Improving a minibinder against NlpE

The target is the copper resistance protein NlpE from Sphingomonas, possibly a single domain of it.

Target sequence: MIRPGLMLAALLMAPAPAMAEPQGLPGHYYLSGMTEVGSELLLRGDGRYRWMLAYGALDLAVEGSWTRSGDMLTLVADPGTLAEDGMESIFARMVLRIEHDGALVPTENLRGAYRKAP

Starting binder, a 91-residue minibinder: MSRETIAMFIEIGINFVKEILKEAKENGGELSPEEIKKAEEIKKLLTEAYDKTINNGDKKEIIELLEKAKALADPKYDKYFDALIQMVKDQ

Backbone model:
Amino acid sequence: MIRPGLMLAALLMAPAPAMAEPQGLPGHYYLSGMTEVGSELLLRGDGRYRWMLAYGALDLAVEGSWTRSGDMLTLVADPGTLAEDGMESIFARMVLRIEHDGALVPTENLRGAYRKAP
Amino acid sequence: MSRETIAMFIEIGINFVKEILKEAKENGGELSPEEIKKAEEIKKLLTEAYDKTINNGDKKEIIELLEKAKALADPKYDKYFDALIQMVKDQ
Repeated sequence: MIRPGLMLAALLMAPAPAMAEPQGLPGHYYLSGMTEVGSELLLRGDGRYRWMLAYGALDLAVEGSWTRSGDMLTLVADPGTLAEDGMESIFARMVLRIEHDGALVPTENLRGAYRKAP
Repeated sequence: MSRETIAMFIEIGINFVKEILKEAKENGGELSPEEIKKAEEIKKLLTEAYDKTINNGDKKEIIELLEKAKALADPKYDKYFDALIQMVKDQ
């Protein structure tokens, strides 16, 4: 006598297994490896970012949205948040390589690496 | 002020001028032939200043190159040039 009572209960959508959560990208990063340069990058969990660079009277600031593709982080400034023909325009789009240790290394224009504060 | 930091700030200026020149060439931008010629000269002066900086060149020569570039540039960029020249002086 065969008992086909094996219910494939749609076992409830067991919540998707928690993926191992790497140290998340969102956070507050500081430029290191460049003495006397103040630069900060804030990545928010909602996909927004703020970036600034300061030295003496030179102050640059940009904000917008970030995305990740593999080991590349792309920051794109909001339209209208850049001064027309101001030097901030060179930072309207920033691409950073995400290192295995979590450092964010600019691919262009800046040297050093952005690291979360200790 | 470290030589590496100075070089980075000069490179930012070089890349900014390259972007301006690229826009002018590709889109028939707003720059006159004389403004394009000034921008090319500014790029050349900044490149020379960069090369001297990374090769531990003479500070007075670097400052002279930066002052020449500043004199050709629109005055709205004076804060960039003045900050950069001061960095070299403080080295």

The site on the target combines strand residues Leu53, Tyr55 and Leu58, helical residues Met87, Ile90 and Phe91, and loops around Met34, Asp85 and Arg111. All structures here are computer models, and the binding effects are predicted from them, not measured. Each design adds substitutions to the template, the best binder so far.

1. With T5P+Y80F, the binder is expected to bind more tightly. In helix 1, Thr5 hydrogen-bonds to the backbone of target Thr35, whereas proline rests against target Met34, Val37 and Tyr55. In helix 4, Phe80 keeps tyrosine's contact with target Met87 and adds Ile90. Both substitutions shed a hydroxyl, which plausibly suits these nonpolar surfaces, though their contributions cannot be separated. This design becomes the template.

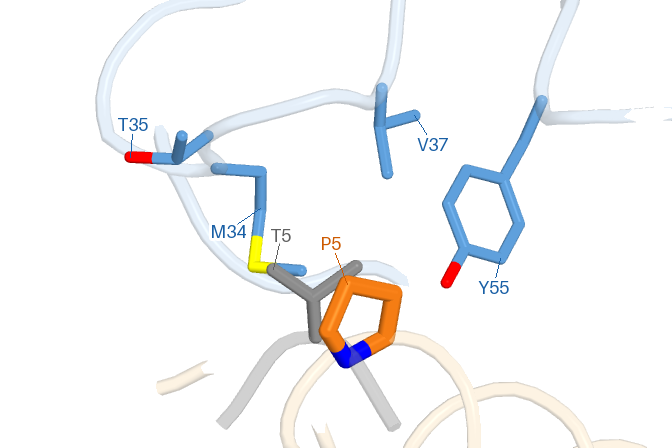
T5P beside target Met34, Thr35, Val37 and Tyr55, with the old side chain gray, the new one orange and the target's residues blue. In every panel, a dashed line is a polar contact in that particular model; some don't hold up in repeat predictions, and the text doesn't count them.

2. Set against the template, M8E+I12A is predicted to bind much more weakly. In helix 1, Glu8 gives up methionine's contact with target Leu110 and forms a salt bridge to Arg111, while the bridge from binder Glu11 disappears. Ala12 no longer reaches target Phe91. Lost hydrophobic contact is a likely cost, and the template stays.

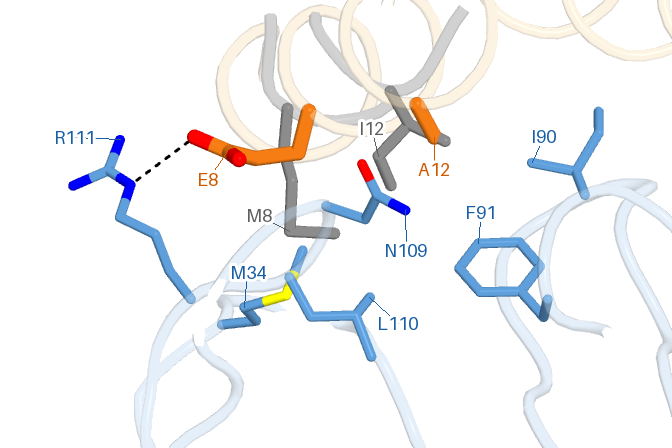
M8E and I12A near target Met34, Phe91, Leu110 and Arg111.

3. E4A+F80K is predicted to weaken binding greatly. Ala4, in helix 1, still touches target Met34 but loses glutamate's salt bridge to Arg111. Lys80 leaves target Ile90 and pairs with Asp85, while binder Lys79 loses that same partner. The new bridge may merely replace an old one. Neither substitution is kept.

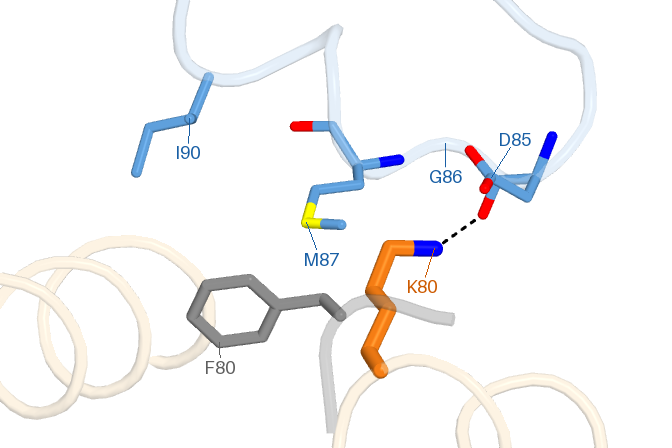
F80K near target Asp85, Met87 and Ile90.

4. For P5N+Y77K, we'd expect weaker binding than the template's. Asn5 hydrogen-bonds to target Tyr55 and the Thr35 backbone but loses proline's contacts with Met34 and Val37. In a binder loop, Tyr77 lies against target Gly86, which lysine only grazes. The hydrogen bonds apparently fail to repay the lost packing, so both are dropped.

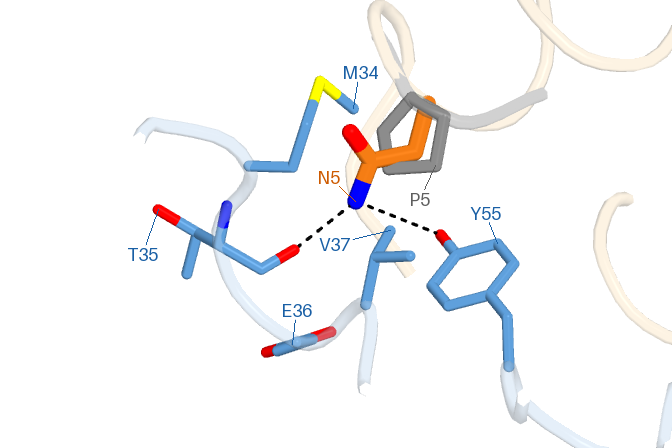
P5N near target Met34, Thr35, Val37 and Tyr55.

5. With M8Q+I54K, the binder is expected to bind far less tightly. Like glutamate earlier, Gln8 retains target Met34 and Arg111 but loses Leu110, suggesting that this spot prefers a nonpolar chain. Position 54, in helix 2, makes no lasting target contact with either residue, though lysine could affect the binder's fold. The template is unchanged.

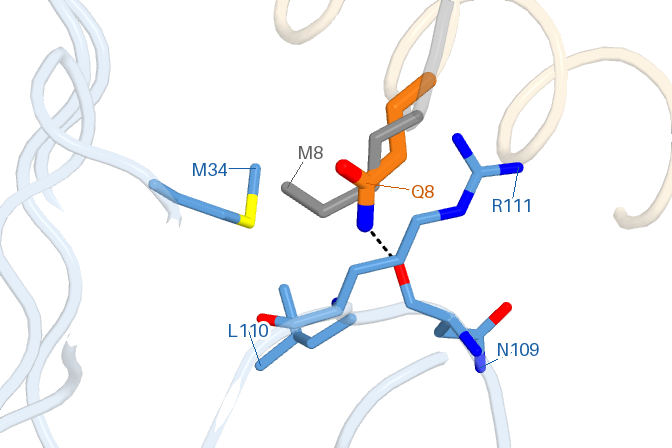
M8Q near target Met34, Leu110 and Arg111.

6. Compared with the template, E11L+I12V binds much more weakly in the prediction. Leu11, in helix 1, touches target Asn109 but cannot replace glutamate's salt bridge to Arg111. Val12 preserves isoleucine's contacts with target Phe91 and Asn109. The missing charge pair is the more visible loss, although the smaller valine may contribute. Both are discarded.

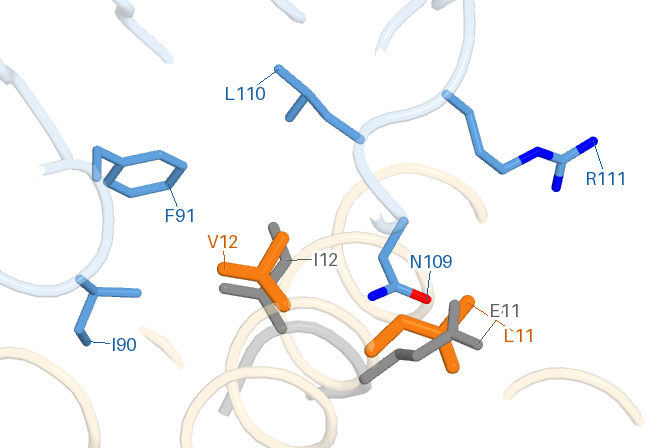
E11L and I12V near target Phe91, Asn109 and Arg111.

7. K76R+A83E is predicted to weaken binding. Binder loop residue Lys76 lies along target Asp85 and Gly86, with a backbone hydrogen bond to the latter, whereas arginine only brushes Asp85. In helix 4, Glu83 trades alanine's contact with target Leu58 for a hydrogen bond to the Ala57 backbone. Either larger side chain may fit poorly, and neither is kept.

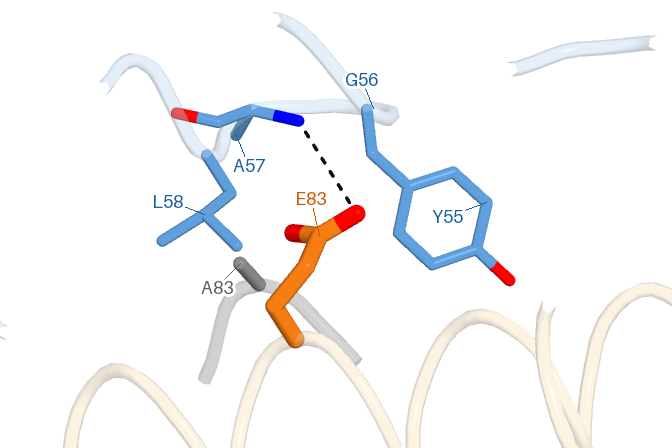
A83E beside target Tyr55, Gly56, Ala57 and Leu58.

8. For E4N+K76R, we'd expect binding to fall below the template's. Neutral Asn4 loses the salt bridge to target Arg111 and hardly meets Met34. Arg76 again makes only glancing contact with the target's Asp85 loop, so keeping the positive charge does not preserve lysine's fit. The template stays.

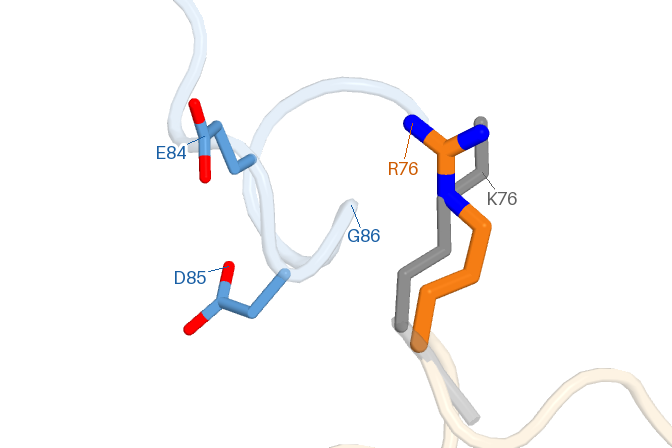
K76R near target Glu84, Asp85 and Gly86.

9. With F9I, the binder is expected to bind less tightly. From helix 1, Phe9 reaches target Leu53, Tyr55 and Leu58. The shorter isoleucine misses Leu53, and binder Lys79 also loses its bridge to target Asp85. In this template the ring seems to fill the strand surface better, and it is retained.

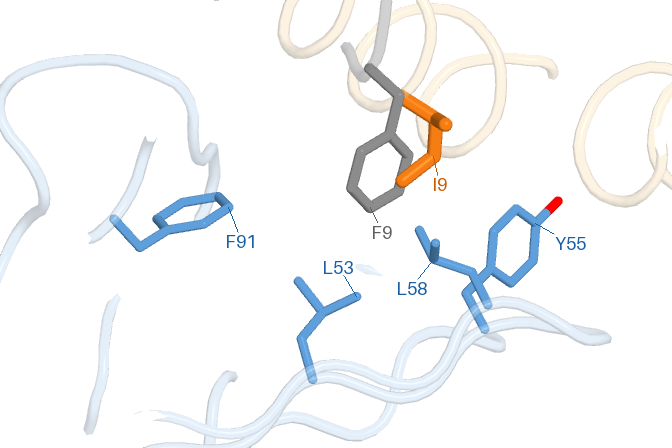
F9I facing target Leu53, Tyr55, Leu58 and Phe91.

10. Next to the template, E11A is predicted to bind more weakly. Alanine removes the salt bridge to target Arg111 and makes no persistent contact of its own. Nothing else changes appreciably, which points to the value of this charge pair. Glu11 stays.

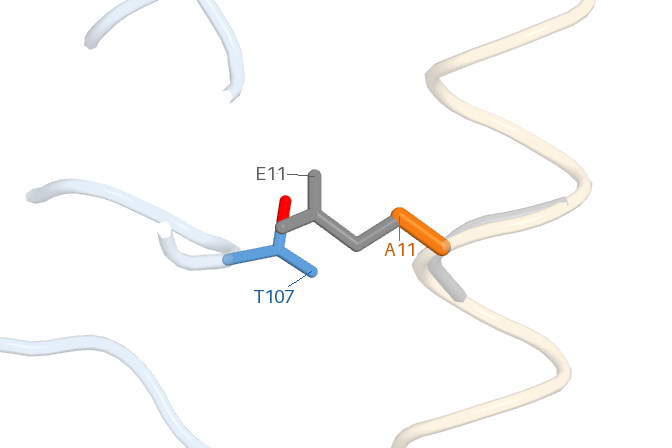
E11A near target Thr107, with the old binder superimposed on the new pose.

11. F9L is predicted to weaken binding sharply. Like isoleucine, leucine touches target Tyr55 and Leu58 but falls short of Leu53. The contacts do not explain why it fares worse than its isomer. The template keeps Phe9.

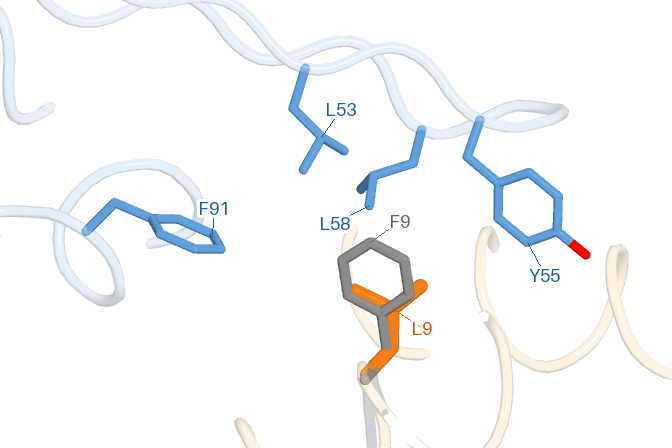
F9L facing target Leu53, Tyr55, Leu58 and Phe91.

12. For M87K, we'd expect much stronger binding than the template's. Binder Met87, in helix 4, sits against target Tyr55 and Leu58. Lysine gives up Leu58 but keeps Tyr55 and forms a salt bridge with target Glu36. Its hydrocarbon stem can lie on the ring while its charged tip reaches the acid, which probably explains the gain. This design becomes the template.

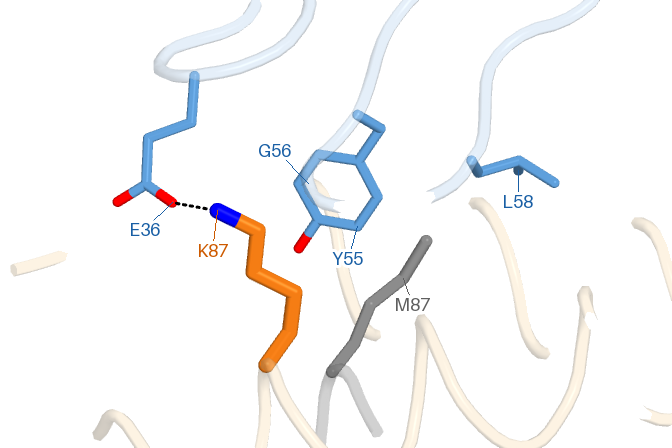
M87K near target Glu36, Tyr55 and Leu58.

13. With A39L, the binder is expected to bind about as tightly as the template. Position 39, in helix 2, does not engage the target as either alanine or leucine, so the added bulk has little to offer the interface. It is not carried forward.

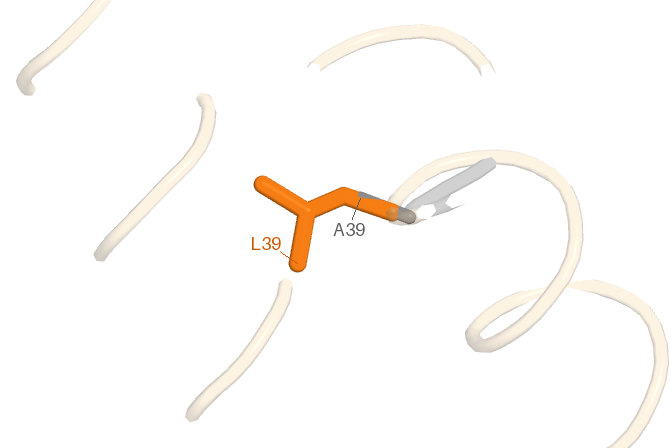
A39L, with no target residue close enough to be drawn.

14. I12T and the template are predicted to bind about equally. Threonine, branched like isoleucine, maintains the contacts with target Phe91 and Asn109 and adds a hydrogen bond to the Asn109 backbone. That bond may offset its smaller nonpolar surface. Ile12 stays.

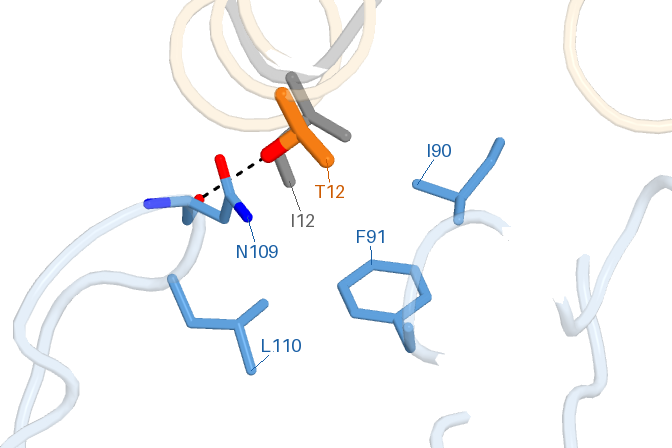
I12T near target Ile90, Phe91, Asn109 and Leu110.

15. M1P+F9I is predicted to improve binding. At the binder's N-terminus, Met1 skims target Glu36, and proline has no regular contact. Ile9 keeps target Tyr55 but loses Leu53 and Leu58, while binder Met8 gains target Val37 and binder Phe16 gains target Gly86. F9I alone was unfavorable in design 9, so Pro1 or the now-present Lys87 may alter its effect; the contacts do not settle this. Both substitutions enter the template.

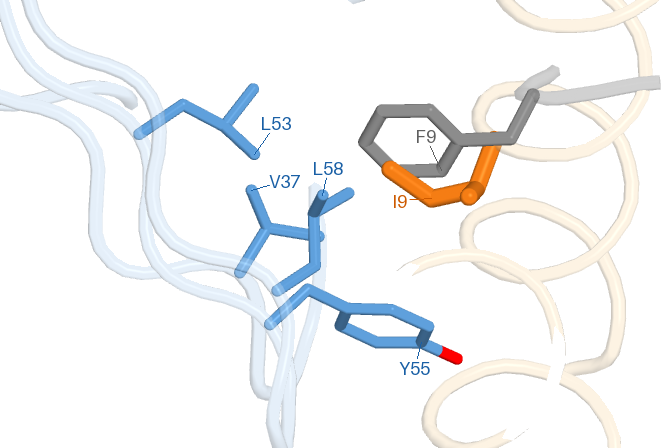
F9I near target Val37, Leu53, Tyr55 and Leu58.

16. For I9L+F16Y, we'd expect weaker binding than the template's. Leu9 regains target Leu58. In helix 1, however, Phe16 spans target Asp85, Gly86, Met87 and Ile90, while tyrosine holds only Ile90, and binder Lys76 loses its bridge to target Asp85. The hydroxyl may disturb this fit, but leucine was also unfavorable earlier. Neither is kept.

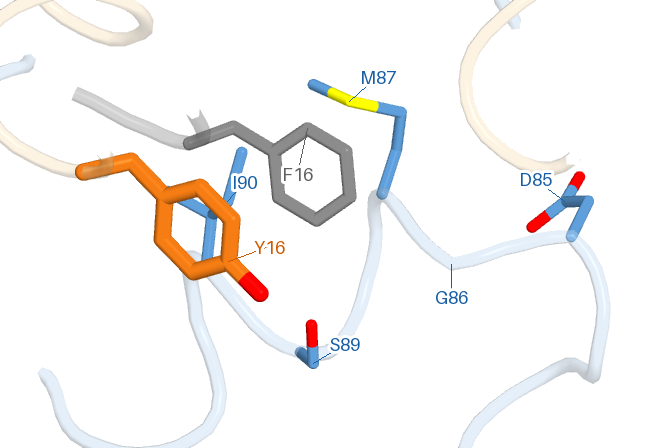
F16Y near target Asp85, Gly86, Met87 and Ile90.

The best binder overall is design 15, which carries M1P+T5P+F9I+Y80F+M87K. Its interface is modelled with confidence, and it is predicted to bind far more tightly than the starting design.

Final sequence: PSREPIAMIIEIGINFVKEILKEAKENGGELSPEEIKKAEEIKKLLTEAYDKTINNGDKKEIIELLEKAKALADPKYDKFFDALIQKVKDQ

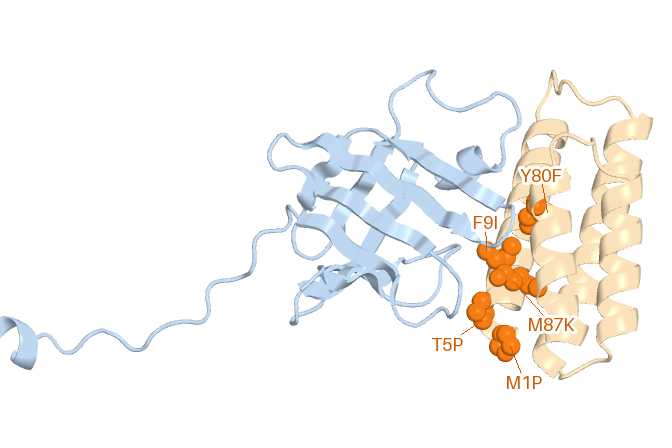
The final complex, with the target pale blue, the binder pale orange and side chains that differ from the start as orange spheres.

Against this target, the predictions favor a nonpolar center bordered by well-placed charges. Binder Pro5 and Met8 cover the target's Met34 loop, with Met8 also reaching Leu110, and binder Phe16 and Phe80 meet target Met87. Much of this evidence comes from paired substitutions. The clearest charge preferences are lysine at binder position 87, for target Glu36, and glutamate at 11, for target Arg111. Designs retaining binder Glu4 and Lys76 also fare better.

Binder position 12 accepts isoleucine or threonine. Position 9, facing target Tyr55, depends on context: phenylalanine is favored in the earlier template, and isoleucine works alongside Pro1 and Lys87. The predictions argue against leucine at 9 and removing the acid at 11, and more tentatively against polar residues at 5 or 8, tyrosine at 16, arginine at 76 and lysine at 80. A new hydrogen bond or salt bridge is no assurance of a predicted gain, especially when it displaces an existing contact.